Reshaping a minibinder for profilin

The surface this binder covers on profilin, an actin-binding protein here taken from Plakobranchidae, is formed mainly by the helices at the two ends of the target's chain. It offers aromatic and aliphatic side chains, with polar and charged groups alongside.

Target sequence: MSSWDTYVDNLEKGLGQCKYVAILGKSGDSPLSIWAESPDKSSLNPSHAELLSVAASVMKEDNSLMGTGLQLGGVKFACIRSEPGVLICQGKYENKDYSLVFASTGNCLLIGFNPQAEVKTTKVREAVEVMKNYLKEAGY

Starting minibinder, 87 residues: SAPSSVAPAFRIIRRLLASMSSSHRRKVAKLAVRLLEAVKKGEVEEFFKEVEKELEEEKDSEYFKVVRRSILILKLLAQLLLAQPSQ

Predicted starting complex, target first:
């Protein structure tokens, strides 16, 4: 188990609030890569190419996603709030209870997702942001 | 590899506490005593659950924000340290 897999497990089980998690980052001059991902993808199953493409788009922070939305794991999302280093999304149509949160440190992107109606988007955001703030403070 | 040190967590908490009013700092001091007692008794998970329930009823948004962020950072750190292989 990589040390980044422990972070995924923490958002799933420790801090909780997420059923799918991905962590992407850059190391030196390397392009963005996937550092860790939920082993159970039954709730959301994006391809690695899709993750890399969406992550690159999110990390641009140019607000285009607020107009277009995004698709991940076959699910369409509306982007409902954008703040520096944070993008909050909600599933469209039949998936309106789906919460999706991106949090960035500039070179590292955390993705947290929960399909359950009883888990509010603010709870998902809170957990993902706590982890992002720790990673940023640790030099990521 | 991913970080697992205590220093970044305590730097964040220190900054959060420095931004609090003196009345809020007194409330946090009482929570810190409760946490220390819970550590001595081996009841830290129960402490986190109790505080999270109390926070659901908290109406002071600044106190709530600082305490909740601090508790979550401590839970994150505890889980990272416990997940380290011993050998």
């Amino acid at each position: 188990m990589s040390s980044w897999d422990t972070y995924v497990d923490n958002l799933e089980k420790g801090l909780g609030q997420c059923k799918y998690v991905a962590i992407l980052g850059k190391s030196g001059d390397s392009p963005l890569s996937i550092w860790a991902e939920s082993p159970d993808k039954s709730s959301l199953n994006p391809s690695h190419a899709e993750l890399l493409s969406v992550a690159a788009s999110v990390m641009k922070e140019d607000n285009s996603l607020m107009g277009t939305g995004l698709q991940l794991g076959g699910v369409k999302f509306a982007c409902i709030r954008s703040e520096p280093g944070v993008l909050i999304c909600q599933g469209k149509y039949e998936n309106k209870d789906y919460s999706l949160v991106f949090a960035s440190t500039g070179n590292c992107l955390l993705i947290g997702f929960n399909p359950q109606a009883e888990v509010k988007t603010t709870k998902v955001r809170e957990a993902v942001e706590v982890m992002k703030n720790y990673l940023k403070e640790a030099g990521y | 590899s991913a970080p697992s040190s205590v220093a970044p967590a305590f730097r964040i908490i220190r900054r959060l506490l420095a931004s609090m009013s003196s009345s809020h700092r007194r409330k946090v001091a009482k929570l810190a005593v409760r946490l220390l007692e819970a550590v001595k008794k081996g009841e830290v998970e129960e402490f986190f659950k109790e505080v999270e329930k109390e926070l659901e009823e908290e109406k002071d948004s600044e106190y709530f924000k600082v305490v909740r962020r601090s508790i979550l950072i401590l839970k994150l750190l505890a889980q990272l340290l416990l997940a380290q292989p011993s050998q």

At the start, the binder's opening loop lies against target Trp4 and Tyr7, its first helix meets target Tyr134 and Glu137, and its fourth helix touches both of those target helices. Every structure and binding outcome here is a computed prediction, with no measurement behind it. Each step changes the parent, meaning the best design so far, and residues belong to the binder unless assigned to the target.

1. Suppose L76Q replaces a fourth-helix leucine that rests against target Asn10, Leu15, Met131 and Tyr134. What happens to binding? Predicted binding falls sharply, and the parent stays. Gln76 touches only target Val130 and Met131, and Arg68 loses its salt bridge to target Glu126. A polar amide is probably a poor match for this largely hydrophobic patch.

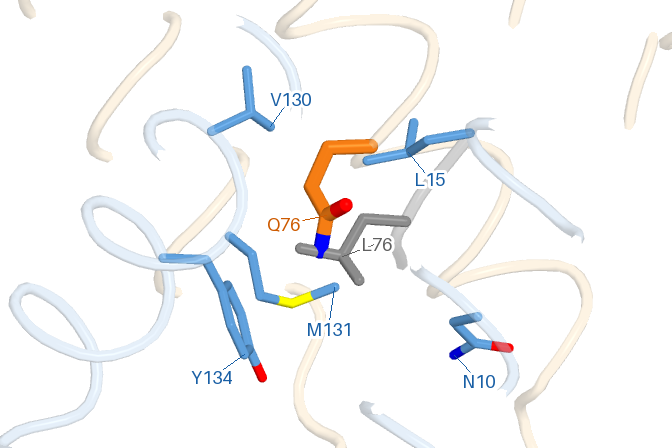
L76Q, with the old side chain gray, the new one orange, and target Asn10, Leu15, Val130, Met131 and Tyr134 blue. Dashes in these pictures mark polar contacts in a single prediction; the text goes by what most predictions agree on, which may be fewer bonds.

2. In the opening loop, Ala2 contacts target Ser3, Trp4 and Tyr7, while first-helix Arg15 forms a salt bridge with target Glu137. Do A2H and R15H strengthen the binder's hold? No, predicted binding gets much weaker, and both are dropped. No reliable bound structure emerges. Histidine may crowd the loop or, being mostly neutral, fail to replace arginine's charge, but the effects cannot be separated.

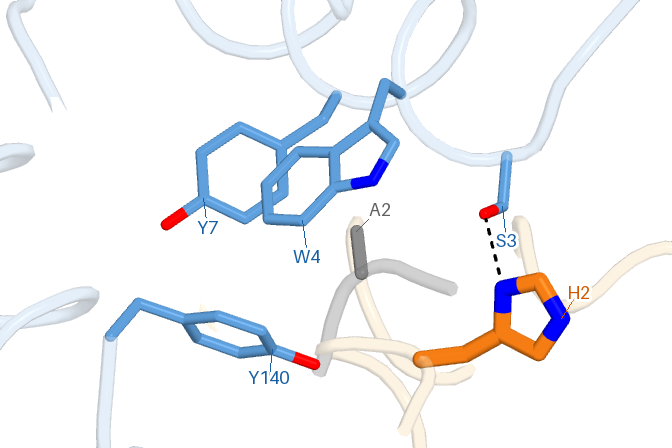
A2H with target Ser3, Trp4, Tyr7 and Tyr140.

3. Leu80, on the fourth helix, lies against target Thr6, Tyr7 and Tyr134. How would L80Y change the interaction? It is expected to weaken it greatly, so leucine stays. The variant cannot be placed on the target with confidence. Perhaps a long, rigid ring does not fit beside the target's two tyrosines.

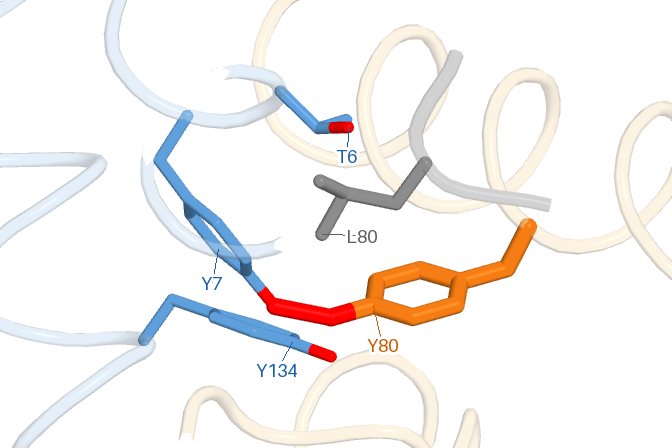
L80Y with target Thr6, Tyr7 and Tyr134.

4. Fourth-helix Gln79 hydrogen-bonds to target Asn10 and the backbone of target Leu15, and touches target Gly14. What happens to binding with Q79M? Predicted binding increases, and this variant becomes the parent. Met79 gives up both hydrogen bonds and settles against target Tyr7 and Asn10. Nonpolar contact with the ring plausibly outweighs bonds for which water competes, even though Leu76 and Leu80 lose some packing.

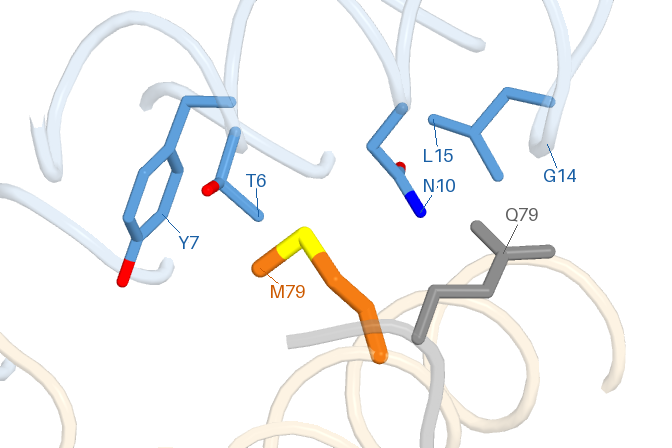
Q79M with target Thr6, Tyr7, Asn10, Gly14 and Leu15.

5. Arg68, earlier in that helix, holds its positive charge close to target Lys123. Does R68Y tighten the hold? Yes, modelled binding strengthens, and the change is carried forward. Tyr68 hydrogen-bonds to target Gln17 and leans on target Lys123 and Glu126, while Arg69 gains a salt bridge to that glutamate. Glu52 and Phe64 also gain contacts. The likely benefit is trading charge repulsion for a ring that can both pack and hydrogen-bond.

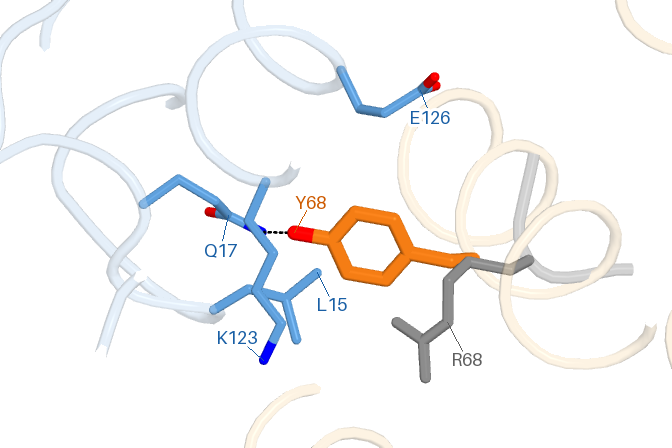
R68Y with target Leu15, Gln17, Lys123 and Glu126.

6. First-helix Pro8 sits against target Tyr134, Glu137 and Ala138. How would P8A affect the interaction? It is predicted to weaken it, so proline remains. Ala8 touches the same residues, leaving the result unexplained by contacts. Proline's constrained backbone may help set the start of the helix.

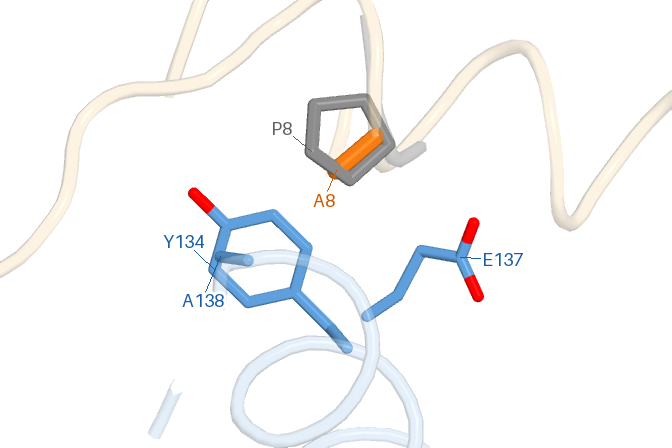
P8A with target Tyr134, Glu137 and Ala138.

7. On the fourth helix, Leu72 nestles among target Leu15, Glu126, Ala127 and Val130, and Leu80 meets target Tyr134. What happens when L72A and L80V come together? Computed binding drops steeply, and neither is kept. Ala72 only grazes target Glu126 and Val130, whereas Val80 still reaches the tyrosine. Lost packing at position 72 is a likely cause, although this step does not isolate it.

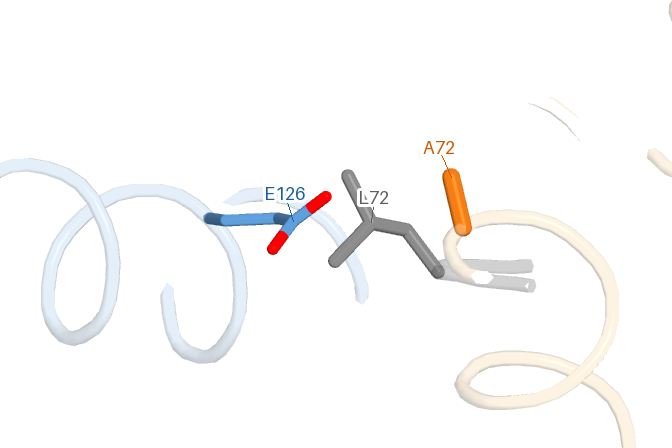
L72A with target Glu126, the old binder overlaid on the new pose.

8. The backbones of Ser1 and Ala2 hydrogen-bond to target Tyr140 and Ser3 respectively, and Leu72 sits as just described. Do S1K, A2D and L72M improve the grip? No, predicted binding is far weaker, and the parent stands. Lys1 only brushes target Tyr140, Asp2 has no lasting contact, and Pro3 loses target Tyr134 and Ala138. Met72 keeps leucine's partners except target Glu126. A dislodged opening loop could explain the loss, though methionine may contribute.

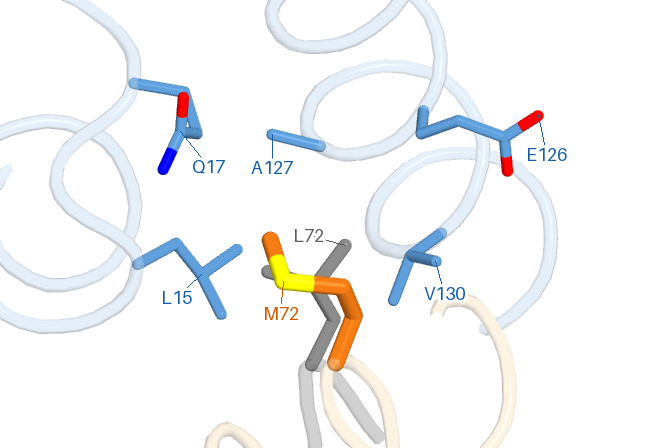
L72M with target Leu15, Gln17, Glu126, Ala127 and Val130.

9. Third-helix Glu45 grazes target Lys13, Arg69 pairs with target Glu126, and Leu72 lies between target Leu15 and Val130. How would E45R, R69E and L72M change the interaction? They are expected to weaken it severely, and all are discarded. Neither reversed charge holds a contact, and Met72 retains only target Val130. Placing Glu69 near the target's glutamate probably turns attraction into repulsion, but any of the three may share the blame.

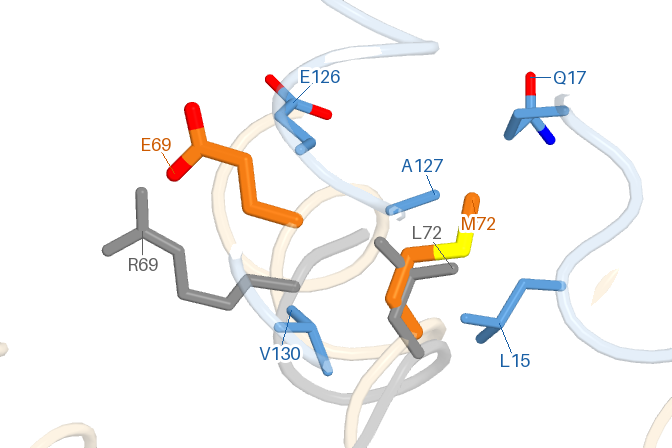
L72M and R69E with target Leu15, Gln17, Glu126, Ala127 and Val130.

10. E45Q alone neutralizes the glutamate that skims target Lys13. What happens to binding? Predicted binding decreases, so Glu45 stays. Gln45 makes no persistent contact, and the salt bridge from Arg69 to target Glu126 disappears amid other shifts. Charges attract over a distance, so the glutamate may help despite its marginal contact.

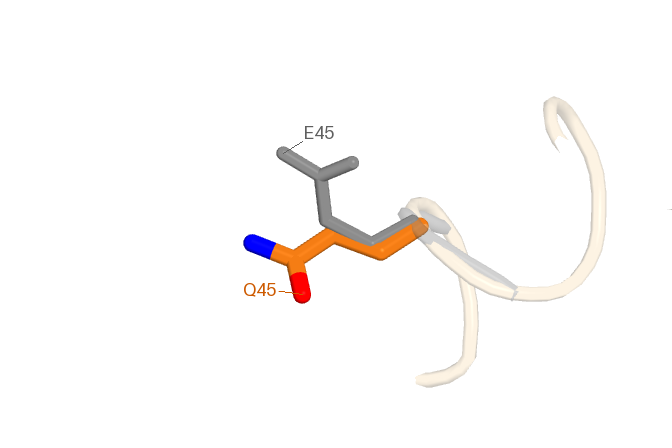
E45Q, the old binder overlaid on the new pose, with no target residue near enough to draw.

11. Ser1 bonds through its backbone to target Tyr140, first-helix Arg11 grips both the side chain and backbone of target Glu137, and third-helix Glu52 rests on target Leu15. Do S1I, R11Y and E52S strengthen the hold? No, modelled binding gets much weaker, and none is retained. Ile1 preserves the backbone bond, but Ser52 scarcely reaches the leucine and Tyr11 merely lies against the glutamate. Arg15 loses its salt bridge too, suggesting that leaving target Glu137 unpaired is part of the cost.

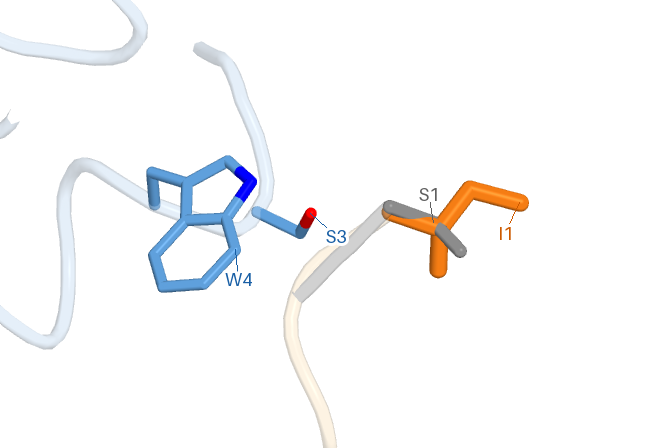
S1I with target Ser3 and Trp4.

12. Phe48, on the third helix, makes glancing contact with target Leu15. How would F48I alter the interaction? It is predicted to weaken it, and the parent is unchanged. Ile48 has no stable target contact. So small a difference explains little, though the ring might support the binder's own fold.

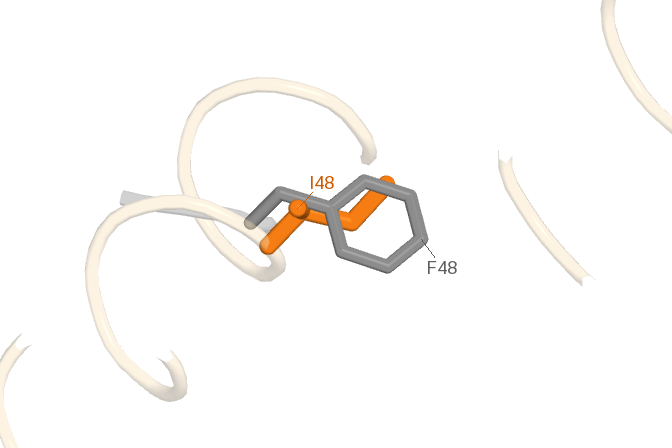
F48I, the old binder overlaid on the new pose, with no target residue near enough to draw.

13. Suppose R11L and E52L replace the arginine paired with target Glu137 and the glutamate beside target Leu15. What happens to binding? Computed binding falls a long way, and both are set aside. The complex is too uncertain for contacts to be read. Leucine cannot supply arginine's salt bridge, a plausible cause, but position 52 may matter too.

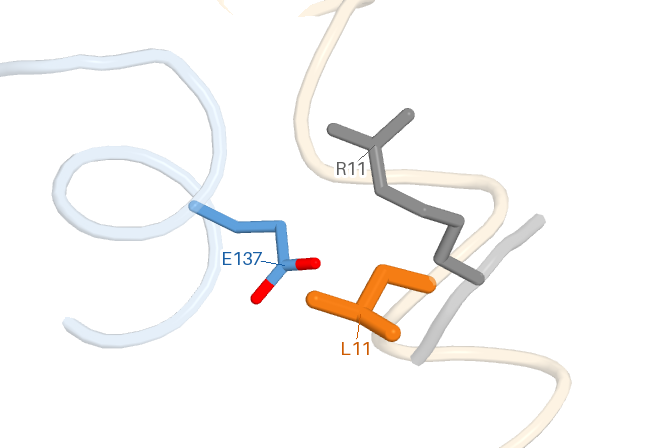
R11L with target Glu137, the variant overlaid on the earlier design's pose.

14. Ala2 tucks against target Ser3, Trp4 and Tyr7, Arg11 pairs with target Glu137, and Leu80 touches target Tyr134. Do A2S, R11K and L80Y give a firmer hold? No, predicted binding is far weaker, so the parent stays. No dependable bound arrangement is found. L80Y was damaging alone in step 3 and may suffice here, which leaves the other two changes hard to judge.

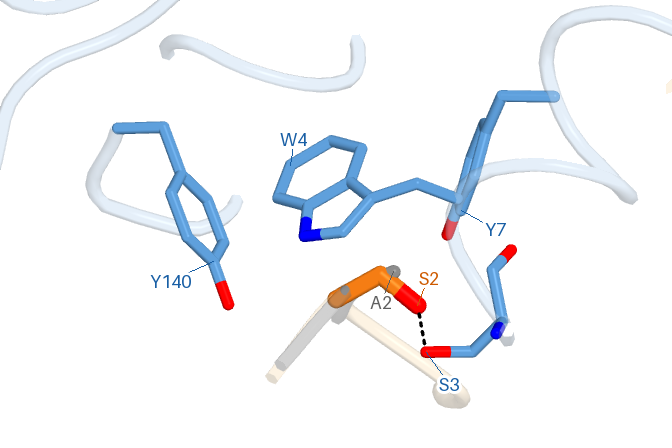
A2S with target Ser3, Trp4, Tyr7 and Tyr140.

15. In the present parent, Leu76 contacts only target Tyr134, and Ser86 in the tail has no regular target partner. How would L76I and S86N change the interaction? They are expected to strengthen it, and both pass into the parent. Ile76 reaches target Val130, Met131 and Tyr134, while Asn86 remains unengaged. Isoleucine stays hydrophobic, unlike the glutamine of step 1, and its branching may fit better, though neither change is tested alone.

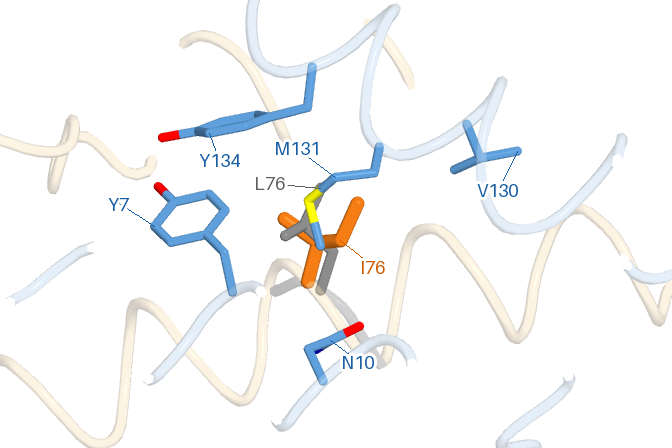
L76I with target Tyr7, Asn10, Val130, Met131 and Tyr134.

16. R69T replaces the arginine that forms a salt bridge with target Glu126. What happens to binding? Predicted binding stays about where it was, and the parent keeps Arg69. Thr69 only skims target Glu126 and Val130. This salt bridge seems to add little on balance, so its loss alone is unlikely to explain step 9 or step 10.

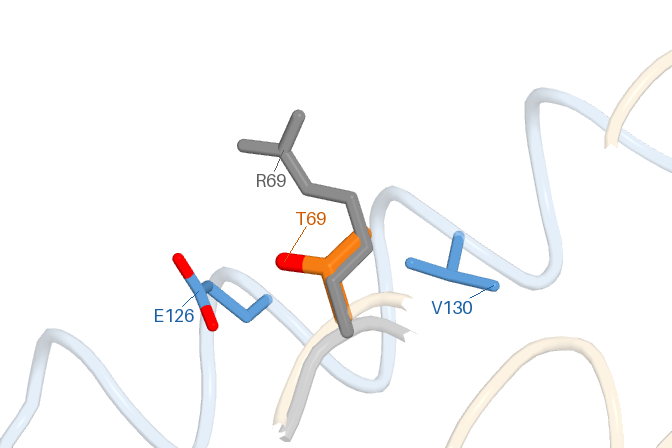
R69T with target Glu126 and Val130.

17. First-helix Leu16 and second-helix Ala32 have no consistent target contact, while fourth-helix Phe64 lies on target Lys123. Do L16Y, A32K and F64Y strengthen the hold? Yes, modelled binding improves, and all three are carried forward. Tyr64 keeps the packing and adds a hydrogen bond to that lysine, Tyr16 brushes target Val130, and Lys32 stays unengaged. The new bond is an appealing explanation, but the gain belongs to the group.

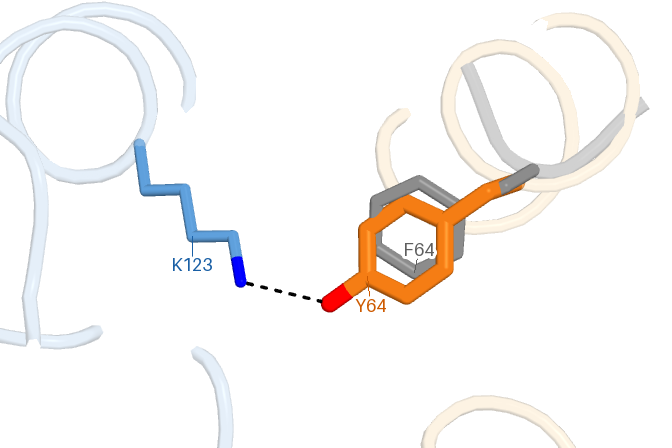
F64Y with target Lys123.

18. Arg69 now rests against target Glu126. How would R69K change the interaction? It is predicted to weaken it, so arginine stays. Lys69 holds no contact, Tyr64 loses its hydrogen bond, and Lys75 takes over from Glu52 at target Gly14 and Leu15. Since threonine was tolerated in an earlier parent, these wider shifts may matter more than the lost arginine contact.

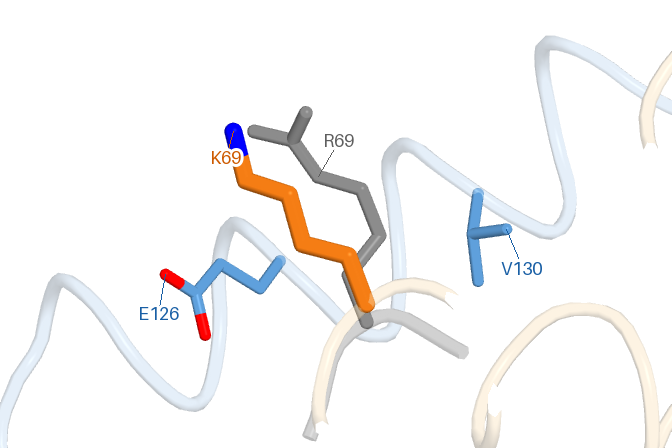
R69K with target Glu126 and Val130.

The best design overall comes from step 17. It carries L16Y, A32K, F64Y, R68Y, L76I, Q79M and S86N, has a confidently modelled interface, and is predicted to bind far better than the starting design.

Final sequence: SAPSSVAPAFRIIRRYLASMSSSHRRKVAKLKVRLLEAVKKGEVEEFFKEVEKELEEEKDSEYYKVVYRSILILKILAMLLLAQPNQ

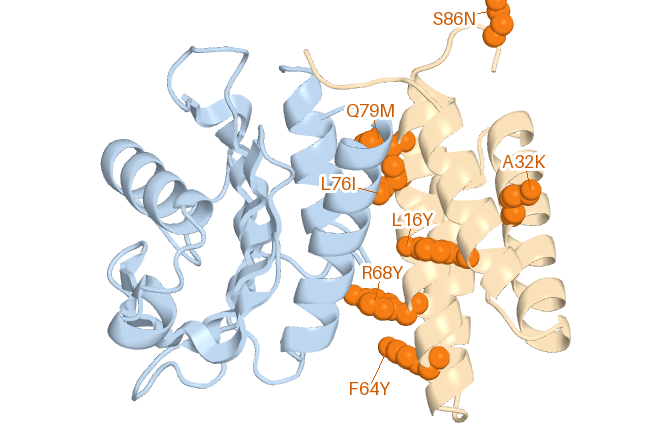
The whole final complex, with the target pale blue, the binder pale orange, and side chains that differ from the start as orange spheres.

Against this target, the predictions favor a nonpolar face on the fourth helix: Leu72 and Ile76 around target Val130, Met79 beside target Tyr7, and Leu80 on target Tyr134. Near target Lys123 they favor rings that can hydrogen-bond, most clearly Tyr68 and possibly Tyr64. They also favor keeping compact Ala2 and Pro3 against target Trp4 and Tyr7, proline at position 8, and Arg11 and Arg15 opposite target Glu137, although Pro3 is never varied and Ala2 and these arginines change only in combinations. Glu45 and Phe48 appear worth keeping despite their faint contacts.

The predictions argue against glutamine at position 76, tyrosine at 80 and a positive charge at 68. Less directly, they discourage shrinking Leu72 or putting bulk or charge at position 2. Position 69 tolerates threonine but fares worse with lysine, so preserving a charge does not guarantee that predicted binding is preserved.